User: The target is SlyX protein from Alphaproteobacteria.

Target sequence: MTEIEEKLAHLIRTVDDLSDVIARQDRELDRLRVRVEMLLAREAARQGESDGGVILGDERPPHY

Starting minibinder sequence: SDEEVERIRRRILSLLERISRSRGDERQRLVEELKDALREFVSSDPSPGQARELADAIRRMASEEPNGPIKALFEAAAELPKAAA

All structures and effects on binding discussed here are computed, not measured.

What does P69A do?

Reply: Predicted binding is essentially unchanged. Pro69, in binder helix 4, rests against the target's Val21, Ile22 and Gln25, which alanine only grazes. Binder Asn67 gains a hydrogen bond to target Gln25 and binder Leu73 reaches target Ser19, perhaps compensating. The start remains the best design so far, and each variant builds on it until one ranks higher.

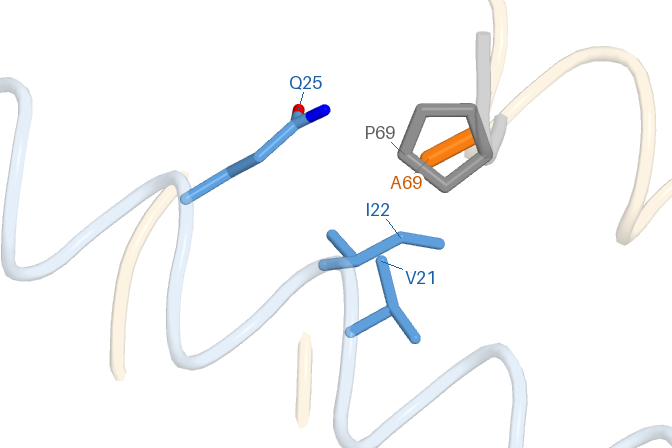
P69A, with the old side chain in gray, the new one in orange and target Val21, Ile22 and Gln25 in blue. Here and below, any dashes link polar atoms that lie close in one sampled model; the text goes by what most predictions agree on, which may be fewer bonds.

User: What about L80E, further along that helix?

Reply: It ranks worse. Binder Leu80 sits against the target's Leu8, Leu11 and Ile12, and with glutamate the complex cannot be modelled reliably. A charge is probably costly to bury in this hydrophobic patch.

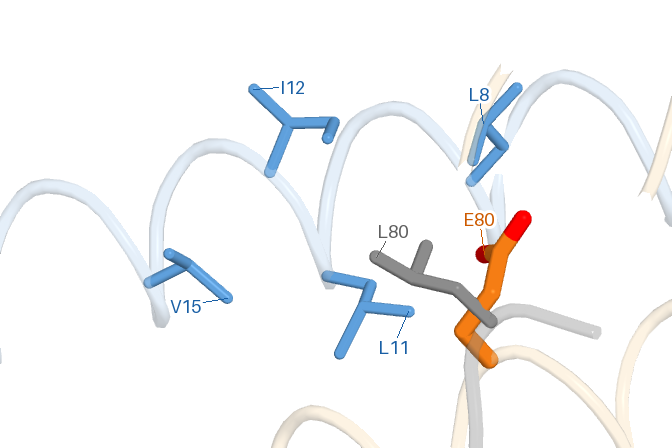
L80E beside target Leu8, Leu11, Ile12 and Val15.

User: And K35A, in helix 2?

Reply: Predicted binding is reduced. Binder Lys35 lies along target Val15 and Asp16 and forms a salt bridge with the latter. Alanine has neither the reach nor the charge, which may be why no dependable binding arrangement emerges.

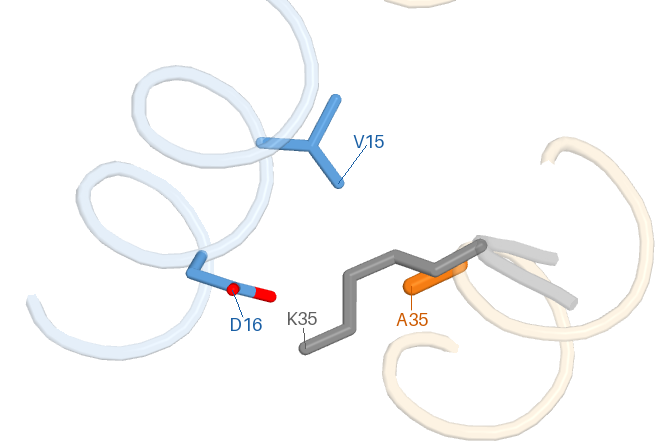
K35A with target Val15 and Asp16.

User: How does A72Q fare?

Reply: It ranks about the same. Alanine and glutamine at this helix 4 position both touch target Leu18, so the longer, polar side chain appears to add little.

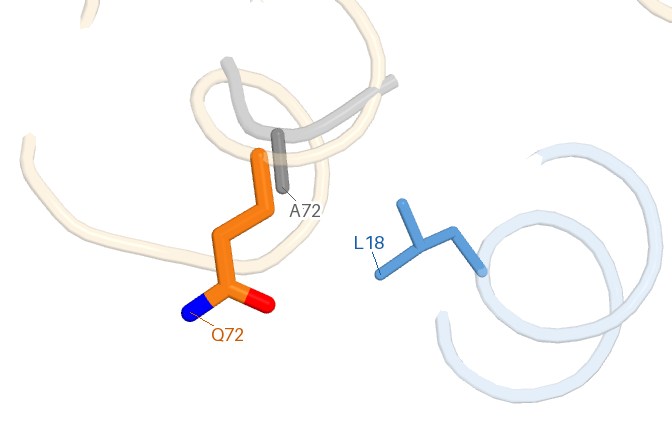
A72Q next to target Leu18.

User: What happens with Q28V/V31K?

Reply: The variant underperforms in silico. In binder helix 2, Gln28 hydrogen-bonds to target Ser19 and meets target Ala23, while Val31 skims target Val15 and Ser19. The pair removes a hydrogen-bonding group and adds a charge, but the resulting model is too uncertain to separate their effects.

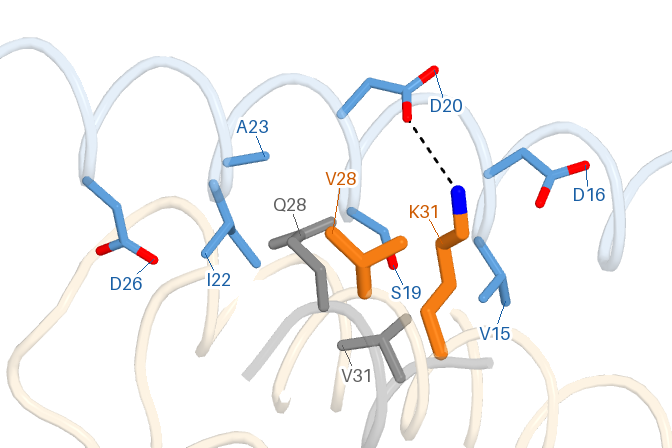
Q28V/V31K facing target residues including Val15, Ser19 and Ala23.

User: And G24K/R27F?

Reply: It ranks lower, with no trustworthy placement on the target. The target's Asp26 normally takes a backbone hydrogen bond from binder loop residue Gly24 and a salt bridge from binder Arg27, which also leans on target Ile22. Phenylalanine cannot form that bridge, and replacing glycine may strain the loop. Either could be responsible.

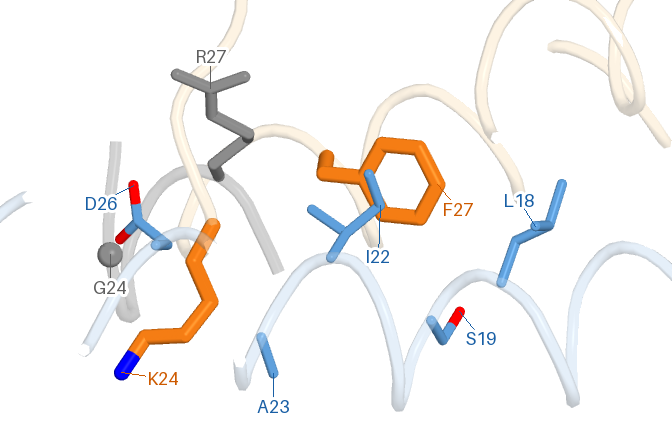
G24K/R27F near target Ile22, Ala23 and Asp26.

User: What does L73I do?

Reply: It reduces predicted binding. Leu73, in binder helix 4, nestles among target Val15, Leu18 and Ile22. Isoleucine is similarly hydrophobic but branches nearer the backbone, so shape is the likely problem, although its contacts cannot be predicted with confidence.

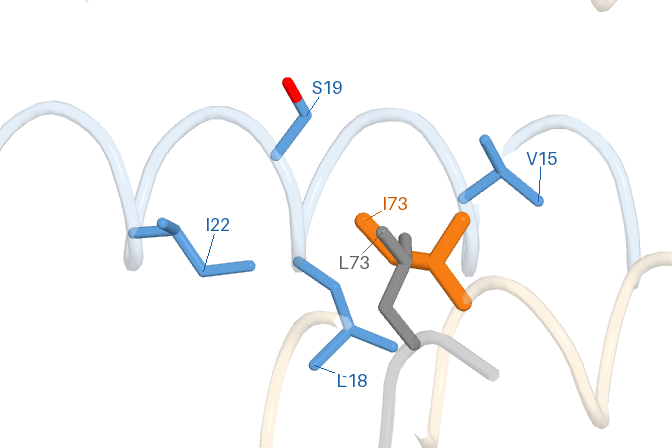
L73I among target Val15, Leu18, Ser19 and Ile22.

User: What about V31K alone?

Reply: It ranks far worse. Binder Val31 only brushes target Val15 and Ser19, yet lysine leaves no convincing complex. A long, charged side chain probably fits poorly so close to the target's hydrophobic face. Why the drop is milder alongside Q28V is unclear.

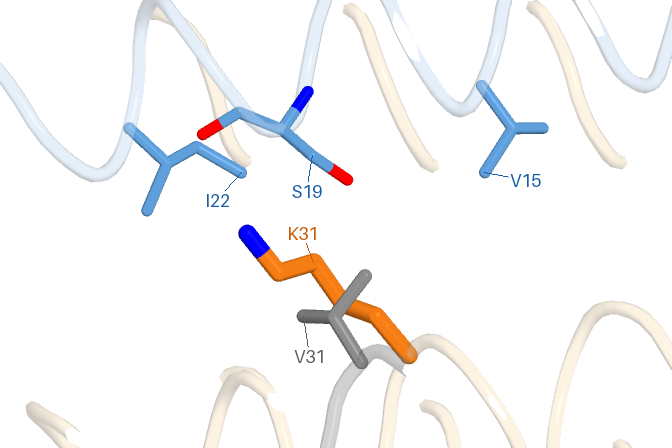
V31K opposite target Val15, Ser19 and Ile22.

User: And Q28S?

Reply: The ranking hardly moves. Serine gives up glutamine's contacts with target Ser19 and Ala23, and binder Arg23 and Pro69 slip off target Arg33 and Ile22, respectively. Meanwhile, binder Val31 settles onto target Ser19 and binder Asn67 hydrogen-bonds to target Gln25, which may offset the losses.

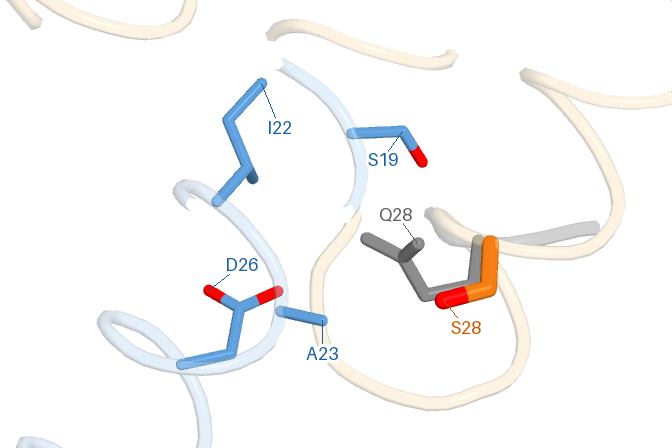
Q28S with target Ser19, Ile22, Ala23 and Asp26.

User: How does K35N/L80S compare?

Reply: Predicted binding is greatly reduced, and the binder's placement becomes uncertain. Asparagine cannot keep the salt bridge to target Asp16, and serine offers little to cover target Leu8, Leu11 and Ile12. Both losses plausibly contribute.

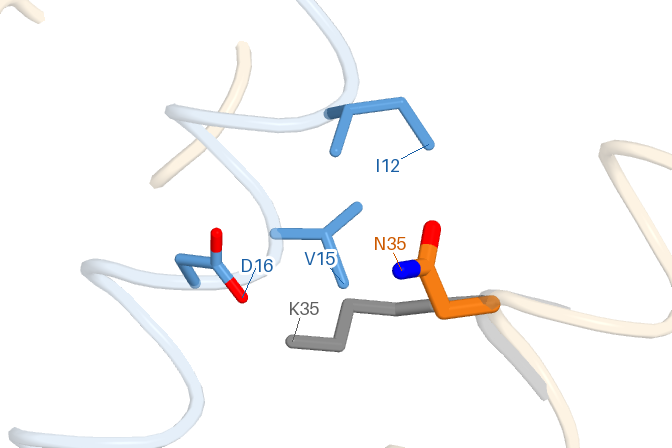
K35N near target Ile12, Val15 and Asp16, with the variant laid onto the earlier design's pose.

User: What about P69L?

Reply: It ranks roughly level with the start. Leucine covers the same target residues as proline: Val21, Ile22 and Gln25. Together with the alanine result, this suggests a tolerant position.

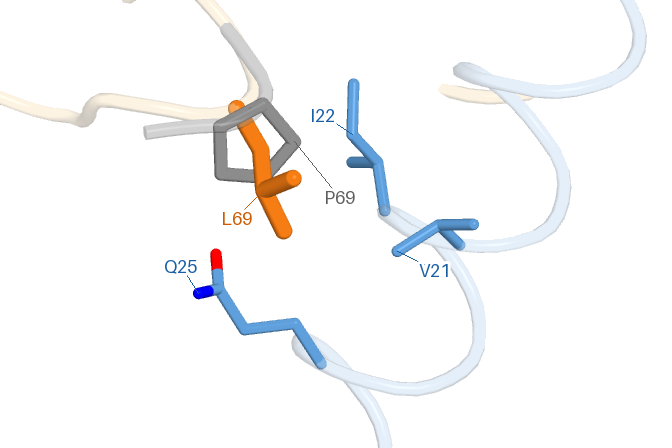
P69L against target Val21, Ile22 and Gln25.

User: And A83L?

Reply: Predicted binding is improved. Ala83, in binder helix 4, contacts only target Lys7, whereas leucine also reaches target Leu8 and Leu11. The gain probably comes from burying more of that nonpolar surface. A83L is carried forward into the best design so far.

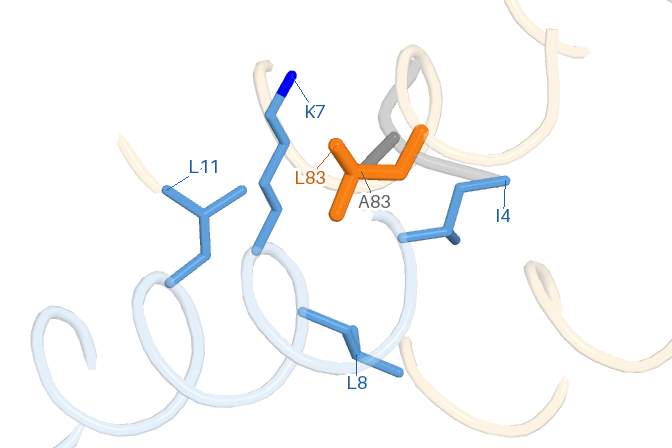
A83L beside target Ile4, Lys7, Leu8 and Leu11.

User: What does V31I do on that background?

Reply: It ranks higher and is kept. Valine's glancing contact with target Val15 and Ser19 gives way to isoleucine seated against Ser19. One extra carbon seems to fill a small gap without the charge that lysine brings.

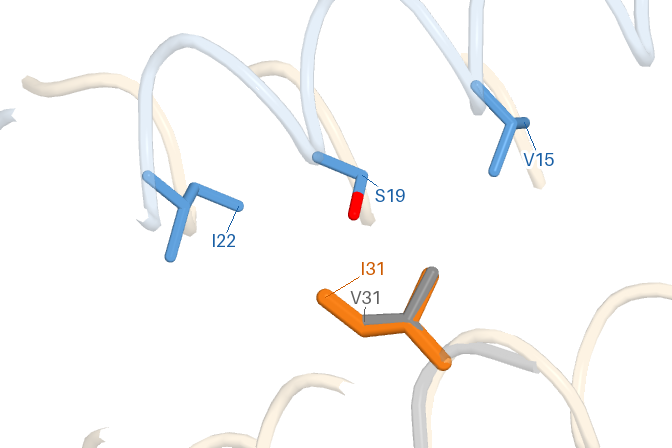
V31I opposite target Val15, Ser19 and Ile22.

User: How does R23S/L80V fare?

Reply: It outperforms the best design so far in silico. Arg23, in a binder loop, presses against target Arg33, bringing like charges together, while serine only lightly touches target Asp26. Binder Val80 meets target Leu8 and Leu11, just as leucine does by this stage, and binder Gln28 loses a hydrogen bond to target Ser19. Relief of repulsion is a plausible cause, but neither mutation is assessed alone. Both are carried forward.

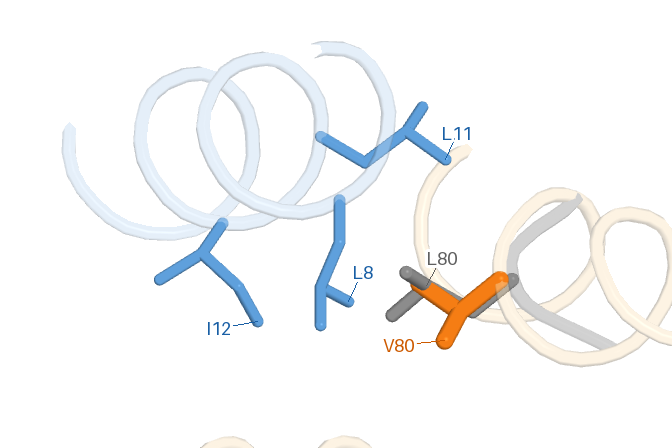
L80V beside target Leu8, Leu11 and Ile12.

User: And K35V/V80Y?

Reply: This variant ranks much lower. Binder Val35 scarcely reaches target Val15, giving up lysine's packing along target Ile12, Val15 and Asp16 and its salt bridge. Binder Tyr80 still contacts target Leu8 and Leu11, but binder Arg27 leaves target Ile22. Binder Gln28 regains its bond to target Ser19 and binder Glu32 no longer sits near the like charge of target Asp16, evidently not enough to compensate. Losing lysine probably matters, though tyrosine's bulk may too.

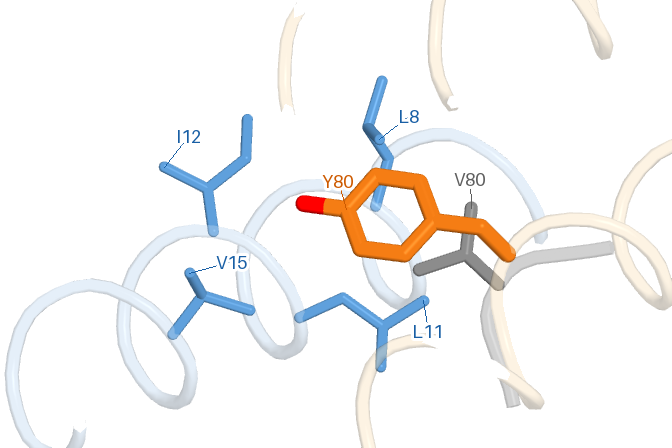
V80Y with target Leu8, Leu11, Ile12 and Val15.

User: What about K35H?

Reply: Predicted binding is reduced. Histidine still lies against target Ile12, Val15 and Asp16, and binder Leu38 gains contact with that isoleucine, but the salt bridge disappears. Since histidine is mostly neutral, this suggests that packing alone cannot replace lysine's charge.

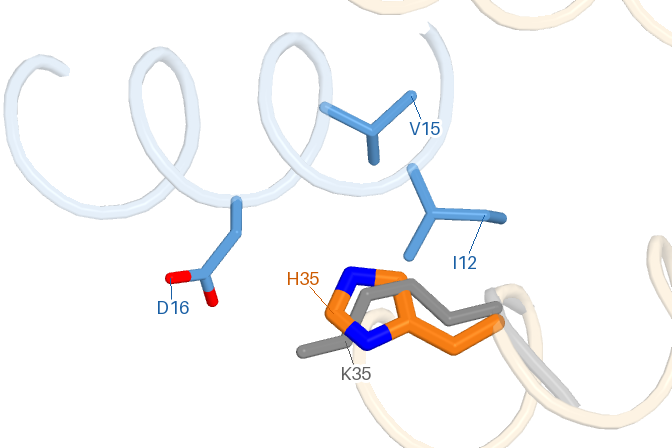
K35H facing target Ile12, Val15 and Asp16.

User: And R27N/A76L?

Reply: It underperforms by a wide margin in silico. Binder Asn27 hardly reaches target Ile22 and Asp26, so arginine's packing and salt bridge are gone. In binder helix 4, Leu76 sits against target Thr14, Val15 and Leu18, which alanine only skims, and binder Gln28 recovers its bond to target Ser19. The lost bridge may outweigh these gains, or leucine may crowd the interface.

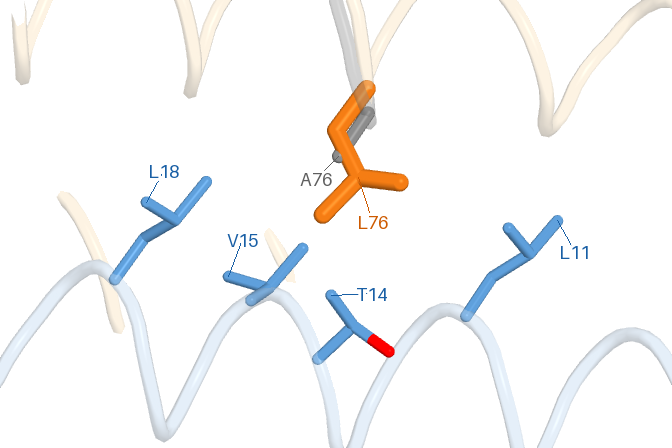
A76L among target Leu11, Thr14, Val15 and Leu18.

User: Which design ranks highest overall, and what does this target want from a binder?

Reply: The design carrying R23S/V31I/L80V/A83L ranks far better than the start and has a confidently predicted interface.

Final sequence: SDEEVERIRRRILSLLERISRSSGDERQRLIEELKDALREFVSSDPSPGQARELADAIRRMASEEPNGPIKALFEAAAEVPKLAA

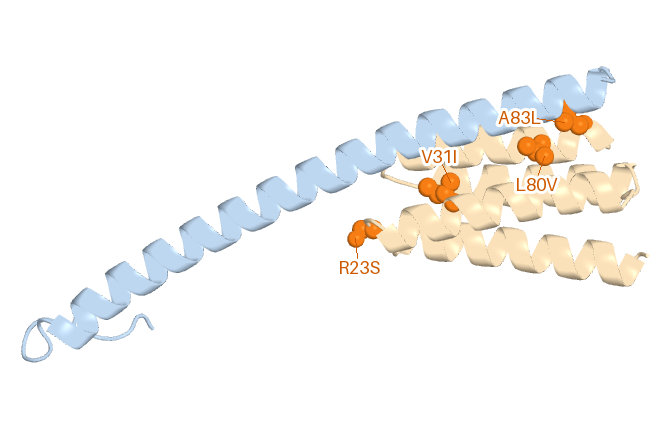
The final complex, with the target in pale blue, the binder in pale orange and side chains that differ from the start as orange spheres.

The predictions favor well-fitted nonpolar side chains along the target helix's stripe of Leu8, Leu11, Ile12, Val15, Leu18 and Ile22. On the binder, that means leucine rather than isoleucine at 73, valine or leucine at 80 and leucine at 83, with isoleucine at 31 reaching the adjacent target Ser19.

They also favor long, positive side chains beside the stripe: binder Lys35 for target Asp16 and binder Arg27 for target Asp26, supported by the backbone of binder Gly24. The case for Lys35 is firmer, since positions 24 and 27 change only in paired mutations. Binder positions 28, 69 and 72 tolerate the single mutations tried, without benefit.

The predictions disfavor charge at binder positions 31 and 80, the loss of either salt bridge and, more tentatively, a positive residue at 23 facing target Arg33.